Scientist: The target is a phosphoribosyltransferase from Actinomycetes.

Its sequence is: MRGWYREITDLVLPVDCAGCGRARCTLCDECRAGLYGPGTVRRVRPDPVPPGLPPVHAAGVYEGSTRAVLLAHKERGALRLAEPLGRALAEAVRGVVGAEGRVGEGAPGAAPDPLFLVPVPSSPRSTAARGHDPLRRIALRAARELRRHGVGAQVLPVLRQRRAVADQAGLTASQRLANLAGALGVVKGAERLLTSGWVVVVDDLLTTGASVVEAARAVREAGGRVVGAAVVAVAEKTYG

The starting binder is: MSEEEKKKRKQFAKDAAEVFLELYKNNPEEQEDYPLDDEVEYLFSLFKGDPNAFQYEAKPKTPEEEIEILEKILKEE

This is the structural model for those sequences.
């Protein structure tokens, strides 16, 4: 009911552009082009690169209008922003899949069917505090966008925390890796799904890469083929 | 689409429906927080062997409606 109520409220109330604050619109054309315009997707690497990190593609950098849009969606519940953020994530997913296809695995020129988007899980506490699951909403819209373009994409929200994870605030990159190591597992039955196609791990923001590393480890342990990770934005300079 | 490919997609839809129902069963608060209507509708289209039945702009569904579709996938042979 909360998510449904928020969607109704968002549809009937005018807002200023979440990216720049101009003109009464959800997201103006300039800010939208900044999220997923041609040539925005890049392969990215955190510094240092954590061991086990798959190839990561980002739609953009966590700054300016991209940062504002992500925060508006995540923290202020501007749920209509899930659509443009999902298009951005879908472009990053295409980058991952395109790079893997060029190395010659599988049929030439085609992504495998199915393609799985596996989101890094949010804690139940974080979801309850926000009243929604921001990454899951973005991933669902990314899969929709990919399907519109003929890709047999499916979101599999099958990762769960198996143990309590300490607060990551103030932790170094090495400490975050240690904190998360072995923390995730797949839900029962997911192995059959994960072994039947290519897996792209998805997240909204790449920082140290620790969450992506642990998600990839858990998927691989279940027999899944992680071909890469896709994020909306990279925060390579965002330790402060 | 070949009969072999239809059978494969039908089995995938059944396996996925089991997993999604377990997620709802074990995490009831998530039923309120994320609509899966596109994913559930797409999964049903794969189950029926008719991907043209998938609607990009499906009407929002309640958690109860999503569970009903997933259970229908599991119940039908």
């Amino acid at each position: 009911m909360r998510g449904w109520y928020r969607e109704i409220t968002d549809l009937v109330l005018p807002v200023d552009c979440a990216g720049c604050g101009r003109a009464r619109c959800t997201l103006c054309d300039e800010c939208r082009a900044g999220l997923y315009g041609p040539g925005t997707v890049r392969r990215v690497r955190p510094d240092p690169v954590p061991p086990g990190l798959p190839p990561v593609h980002a739609a953009g950098v966590y700054e300016g209008s991209t940062r504002a849009v992500l925060l508006a969606h995540k923290e202020r519940g501007a749920l209509r922003l899930a659509e443009p953020l999902g298009r951005a994530l879908a472009e990053a997913v295409r980058g991952v899949v395109g790079a893997e296809g060029r190395v010659g695995e599988g049929a030439p020129g085609a992504a495998p069917d199915p393609l799985f988007l596996v989101p890094v899980p949010s804690s139940p506490r974080s979801t309850a505090a926000r009243g929604h699951d921001p990454l899951r909403r973005i991933a669902l819209r990314a899969a929709r966008e990919l399907r519109r373009h003929g890709v047999g994409a499916q979101v599999l929200p099958v990762l769960r925390q198996r143990r309590a994870v300490a607060d990551q605030a103030g932790l170094t990159a090495s400490q975050r890796l240690a904190n998360l190591a072995g923390a995730l597992g797949v839900v029962k039955g997911a192995e059959r799904l994960l072994t039947s196609g290519w897996v792209v791990v998805v997240d909204d923001l790449l920082t140290t890469g620790a969450s992506v590393v642990e998600a990839a480890r858990a998927v691989r342990e279940a027999g899944g083929r992680v071909v890469g990770a896709a994020v909306v934005a990279v925060a390579e300079k965002t330790y402060g | 689409m070949s009969e072999e490919e239809k059978k494969k997609r039908k089995q995938f839809a059944k396996d996925a429906a089991e997993v999604f129902l377990e997620l709802y069963k074990n995490n009831p608060e998530e039923q309120e927080d994320y609509p899966l209507d596109d994913e559930v509708e797409y999964l049903f289209s794969l189950f029926k062997g008719d991907p043209n039945a998938f609607q990009y702009e499906a009407k929002p569904k309640t958690p109860e409606e999503e569970i009903e579709i997933l259970e229908k996938i599991l119940k039908e042979e």

Colleague: Every structure and outcome here is computed, and none is confirmed by experiment.

Scientist: True or false: E39Q together with Y56P would cost the binder some of its binding to the target.

Colleague: False; predicted binding is retained. E39, in the binder's third helix, lies against the target's L140 and V155, forms a salt bridge with R147, and hydrogen-bonds to Q154 and the V155 backbone. Glutamine has much the same shape without the charge, and it keeps the packing and the backbone bond. It gives up the bond to Q154 and the salt bridge, but the binder's D38 now pairs with the target's R147, which may compensate. The binder's Y56, in a loop, only grazes the target's R144 and R147, and proline makes no lasting contact. The starting design remains our template, the best design so far.

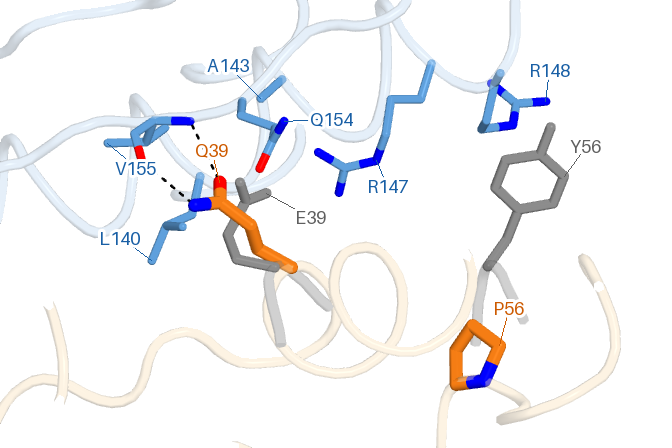
E39Q and Y56P near the target's L140, R147, Q154 and V155, with old side chains in gray, new ones in orange and target residues in blue. Dashes in these pictures mark polar contacts in a single prediction; only those that persist from model to model count as bonds in the text.

Scientist: What is the expected affinity change for the Y34K mutant?

Colleague: None to speak of in the prediction. Y34, in the loop after the binder's second helix, rests against the target's R136. Lysine keeps that contact, adds a hydrogen bond through its backbone, reaches the target's T127 and forms a salt bridge with D133. It also brings a positive charge close to the target's R136, so attraction and repulsion may roughly cancel. The template stays.

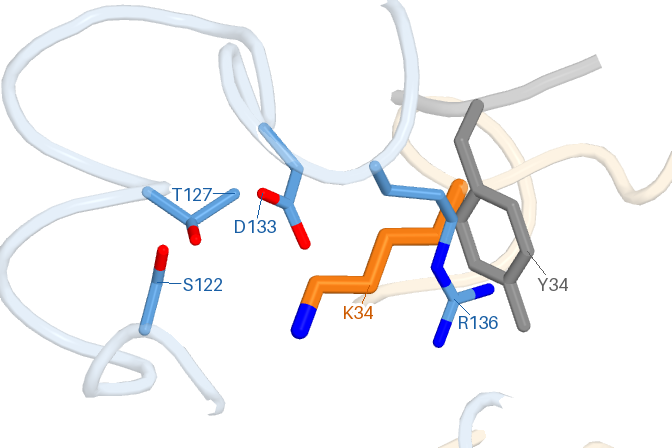
Y34K beside the target's T127, D133 and R136.

Scientist: Do D15R and E30M bring about stronger binding than the template's?

Colleague: No, predicted binding weakens sharply. D15 in the binder's first helix pairs with the target's R192, and E30 in its second helix pairs with the target's R136. Both salt bridges go: the new arginine only brushes the target's R192, L193 and S196, while methionine leans on R136 with no charge to offer. The binder also shifts on the target. Losing acids that face arginines is a plausible cause, though the blame can't be divided between the swaps.

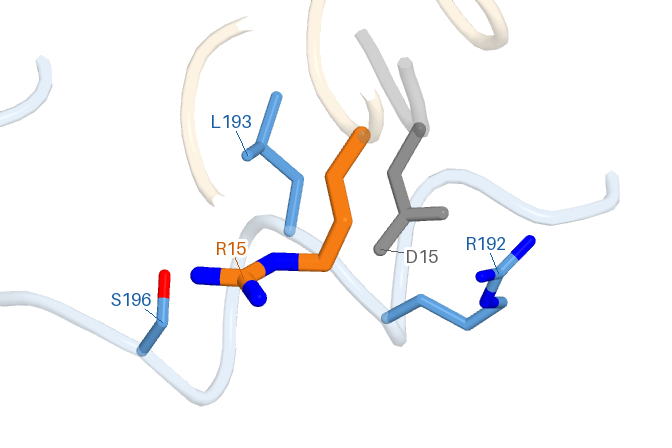
D15R near the target's R192, L193 and S196.

Scientist: Does F20L with E39A weaken the interaction between binder and target?

Colleague: Yes, the predicted interaction is far weaker. The mutant has no reliable placement on the target, so there are no new contacts to read. In the template, F20 in the first helix sits against the target's L156, while E39 engages the target's L140, R147, Q154 and V155. Leucine is smaller than phenylalanine, and alanine has neither glutamate's reach nor its polar tip. Either loss, or both, could be responsible.

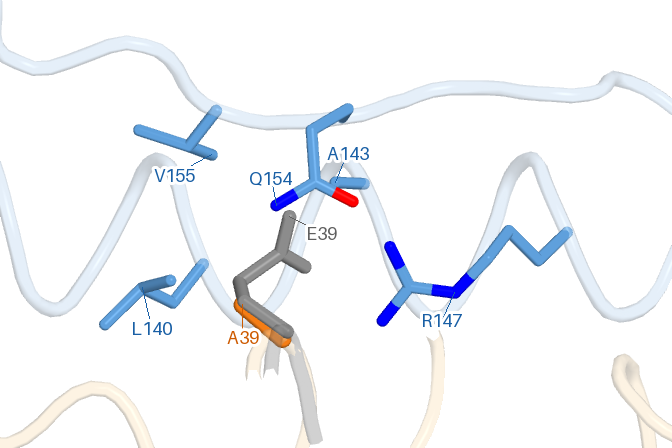
E39A with the target's L140, R147, Q154 and V155.

Scientist: Could E39R alone give the binder a tighter hold?

Colleague: No, the modelled hold is much looser. Glutamate's salt bridge and hydrogen bonds disappear, and arginine makes only glancing contact with the target's L140, Q154 and P157. Farther off, the binder's L23 leaves the target's V187. Since the mutant with neutral glutamine holds up, the missing negative charge is unlikely to be the whole story. More likely, a long, positive side chain fits poorly in this spot near the target's R147.

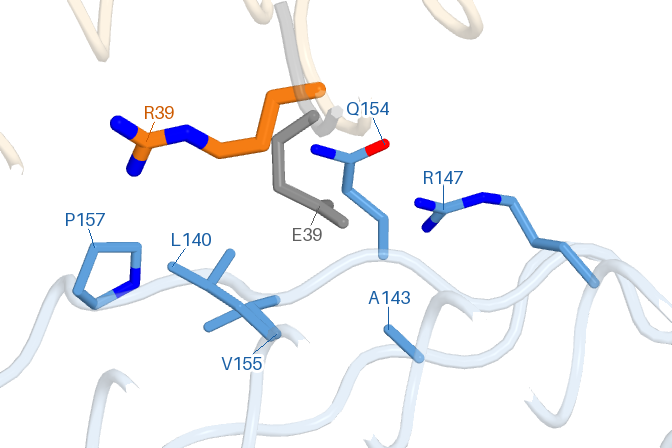
E39R among the target's L140, R147, Q154 and P157.

Scientist: Does the binder bind the target better with E32D and D33S?

Colleague: No, it is predicted to bind about the same. Both sit in the binder's second helix. Position 32 has no lasting contact as either acid. D33 forms a salt bridge with the target's R2 and touches T127, and serine does neither. Those contacts seem dispensable in this template, or else are offset as the binder's D15 settles against the target's R192 and its Y42 against Q154. Neither swap is kept.

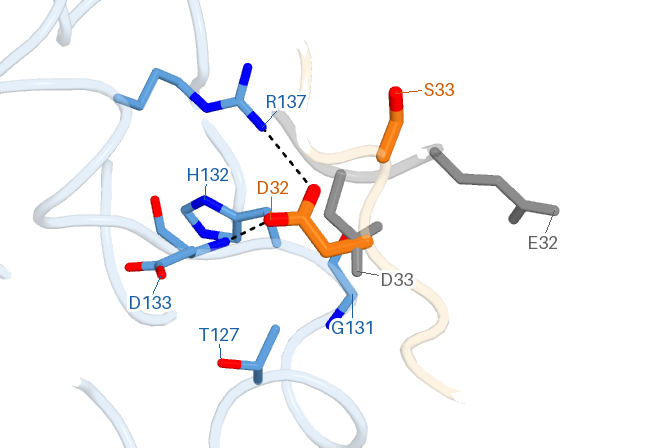
E32D and D33S near the target's T127, H132, D133 and R137, with the old binder laid onto the new pose.

Scientist: True or false: F12L together with E39Q would cost the binder some of its binding.

Colleague: False; it gains predicted binding, and this mutant becomes the template. F12, in the binder's first helix, contacts the target's F116 and L193. Leucine keeps F116 and trades L193 for P114, still a nonpolar side chain on a nonpolar patch. Nearby, the binder's A16 leaves the target's L193, and its V19 moves from the target's G189 to A190. Q39 again lies against the target's L140, Q154 and V155 and bonds to the V155 backbone, while the binder's D38 takes over the salt bridge to R147. E39Q brings no gain alongside Y56P, which hints that leucine matters, but neither swap is tested alone, so the credit belongs to the pair.

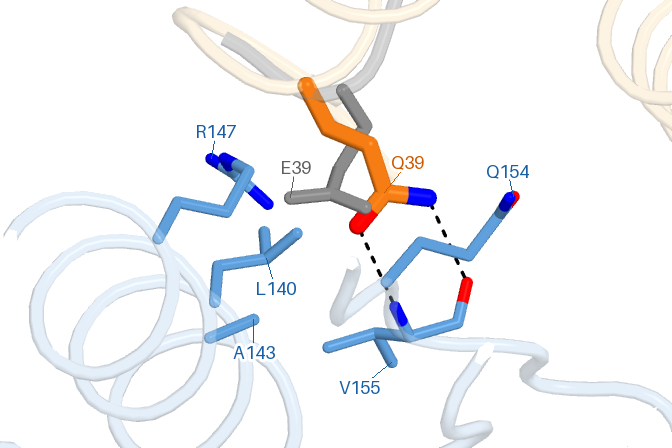
E39Q beside the target's L140, R147, Q154 and V155.

Scientist: What affinity change is expected for L36K with E66Q?

Colleague: A predicted decrease from the new template. L36, in the loop before the binder's third helix, just grazes the target's L140, and E66, in its fourth helix, touches the target's W4. Neither replacement keeps a steady contact. The binder shifts, and its D37 loses a salt bridge with the target's R141. This mutant alone can't tell us which swap is responsible.

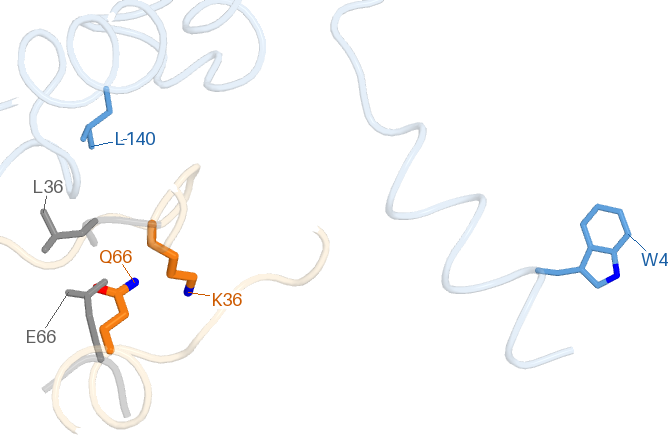
L36K and E66Q with the target's W4 and L140.

Scientist: Does L36K by itself bring about stronger binding than the template's?

Colleague: No, predicted binding weakens here too, so a loss doesn't require E66Q. In place of leucine's light touch on the target's L140, the lysine's backbone hydrogen-bonds to the target's R141. But the binder's D37 again loses its salt bridge to that arginine, and its Y34 comes away from the target's R136. My inference is that leucine helps arrange the loop so its neighbors can reach their partners.

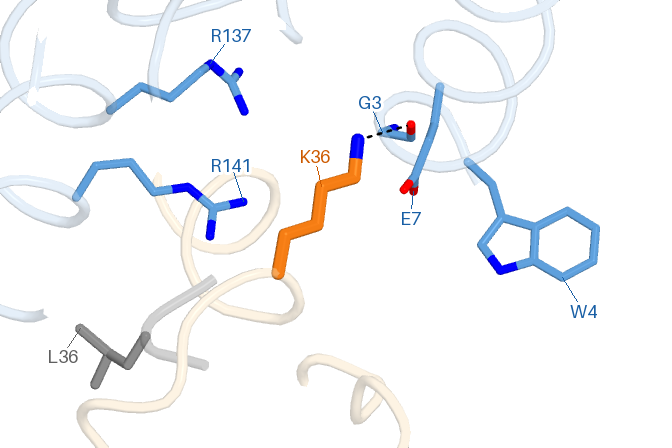
L36K near the target's W4, R137 and R141, with the old binder laid onto the new pose.

Scientist: Do D37N and D38H weaken the interaction?

Colleague: Yes, the modelled interaction weakens greatly. The binder's D37, in the loop, pairs with the target's R141, and its D38, at the start of the third helix, pairs with the target's R144 and R147. Asparagine only skims the target's L140 and R141. Histidine still touches and hydrogen-bonds to R144, but the salt bridges are all gone. This row of arginines seems to want negative charge, with polarity alone a poor substitute, though the two swaps aren't separated.

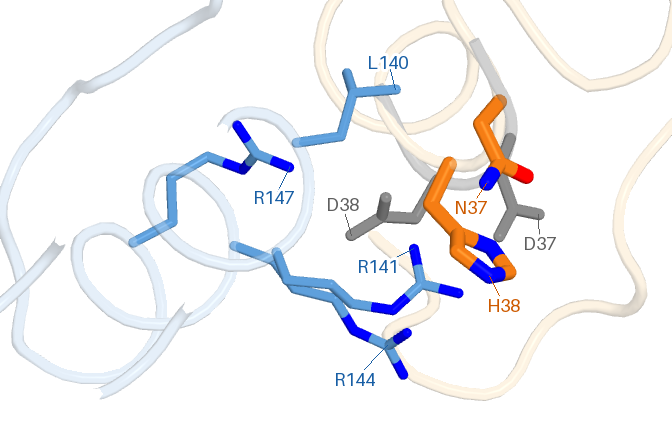
D37N and D38H facing the target's L140, R141, R144 and R147.

Scientist: Could E32M give the binder a tighter hold?

Colleague: No, the predicted hold stays similar. In this template, E32 only flanks the target's R2, G3 and W4, and methionine finds no steady partner. Together with the E32D mutant, this suggests a peripheral position where the side chain matters little. The template is unchanged.

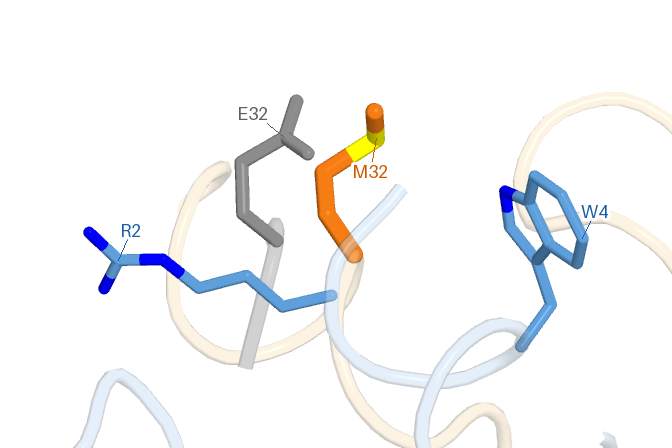
E32M near the target's R2 and W4.

Scientist: Does the binder bind better with E5W and L43T?

Colleague: No, it is predicted to bind worse. E5, early in the binder's first helix, touches the target's A111, and tryptophan spreads over both A110 and A111. L43, in the third helix, is at the edge of contact with the target's Q154, and threonine hydrogen-bonds to it. Locally both look like gains, so those contacts don't explain the result. The binder shifts and its F20 loses the target's P157, which may outweigh them.

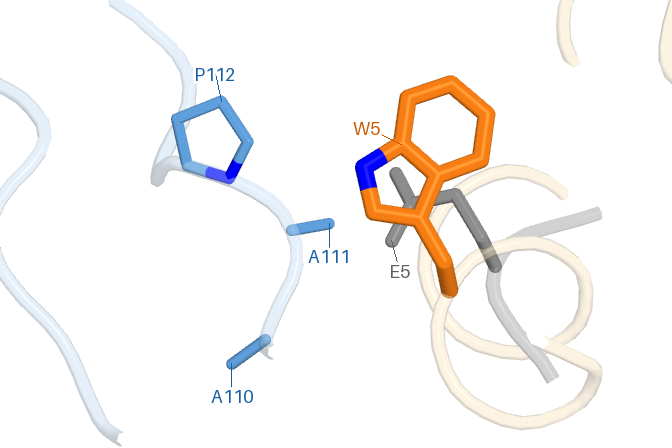
E5W beside the target's A110, A111 and P112.

Scientist: True or false: Y34V would cost the binder some of its binding.

Colleague: False; predicted binding improves, and Y34V joins the template. Here the tyrosine lies against the target's R136 and hydrogen-bonds to it. Valine can't make that side-chain bond, but it nestles among the target's D133, R136 and R137. The binder's Q31 now hydrogen-bonds to the target's R136, and its D33 moves from the target's T127 to H132. A compact side chain may let the loop sit more snugly, without the positive charge that lysine brings to the same spot.

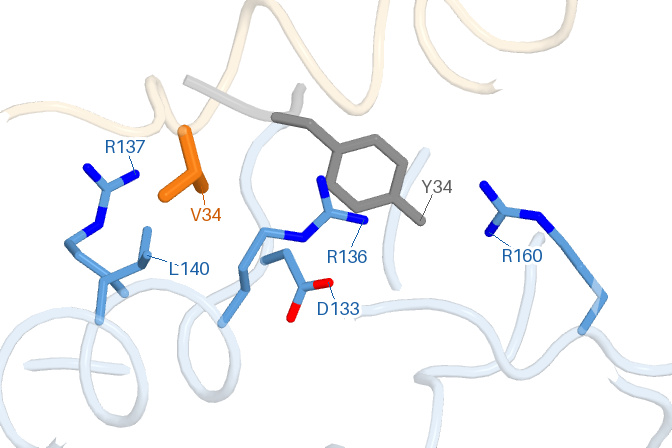
Y34V among the target's D133, R136 and R137.

Scientist: What is the expected affinity change for the L36T mutant?

Colleague: A large predicted decrease. Threonine grazes the target's L140 just as leucine does, so the direct contact doesn't explain it. Elsewhere, the binder's D33 loses its hydrogen bond to the backbone of the target's D133, its V34 leaves the target's R136, and its Y42 leaves G152. Threonine is uncharged, so the trouble at position 36 goes beyond lysine's charge. Both results fit the idea that leucine supports the loop's shape.

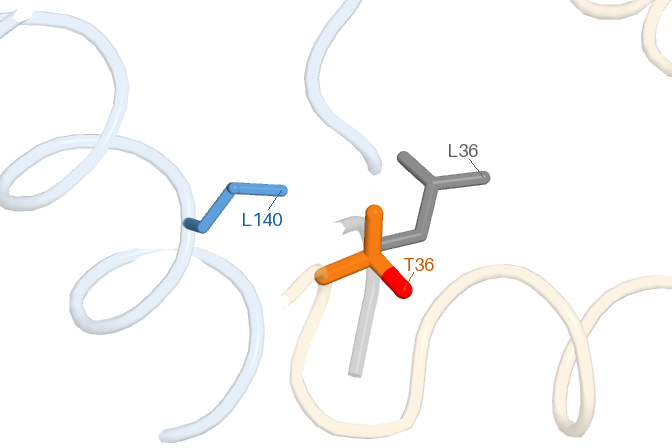
L36T beside the target's L140.

Scientist: Do D15T and Y42L bring about stronger binding than the template's?

Colleague: No, predicted binding falls steeply. Threonine keeps D15's contact with the target's R192 and L193 but can't form its salt bridge to R192. Y42, in the binder's third helix, lies across the target's R147 and G152, and leucine keeps R147 while exchanging G152 for Q154. The binder also loses contacts from L12 to the target's F116, from F20 to P157, and from D37 to R141. Both mutants lacking D15 fare badly, but each carries another swap, so the aspartate's importance remains an inference.

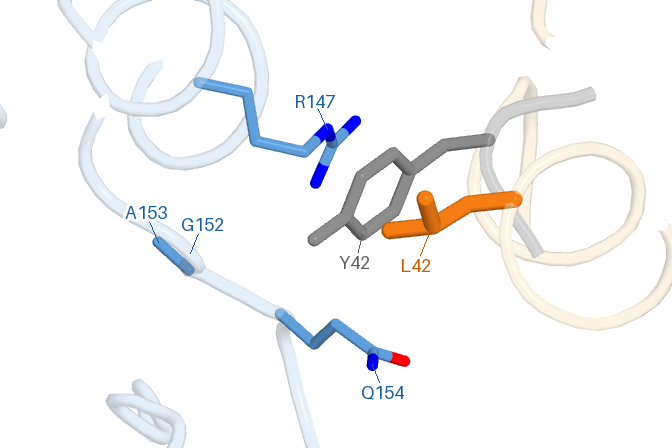
Y42L near the target's R147, G152 and Q154.

Scientist: Which design comes out best overall?

Colleague: The template carrying F12L, Y34V and E39Q. It is predicted to bind far better than the starting design, with a confidently modelled interface.

Its sequence is: MSEEEKKKRKQLAKDAAEVFLELYKNNPEEQEDVPLDDQVEYLFSLFKGDPNAFQYEAKPKTPEEEIEILEKILKEE

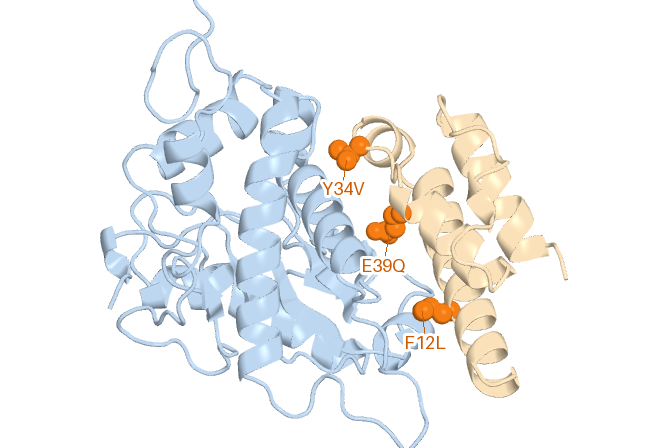
The whole final complex, with the target in pale blue, the binder in pale orange and the side chains that differ from the start as orange spheres.

Scientist: So what does this target want from a binder?

Colleague: The predictions favor a nonpolar helix face combined with well-placed acids. The binder's L12, V19, F20 and L23 cover the target's P114, F116, L156, P157, V187, A190 and L193. Acids meet the target's arginines: the binder's D15 and E18 at R192, D37 at R141, and D38 at R144 and R147. Its E30 and D33 also pair with the target's R160 and R137, although D33 is replaceable in the starting design. Much of this rests on modelled contacts and paired swaps.

They also favor a compact, nonpolar valine at binder position 34, leucine at 36 despite its faint contact, and glutamine or glutamate at 39 to reach the backbone of the target's V155. Tyrosine is worth keeping at 42, against the target's R147, while position 32 looks tolerant. They argue against arginine at 39, lysine or threonine at 36, and stripping the acids from 15, 37 and 38, as well as against new local contacts that come at the expense of the rest of the interface.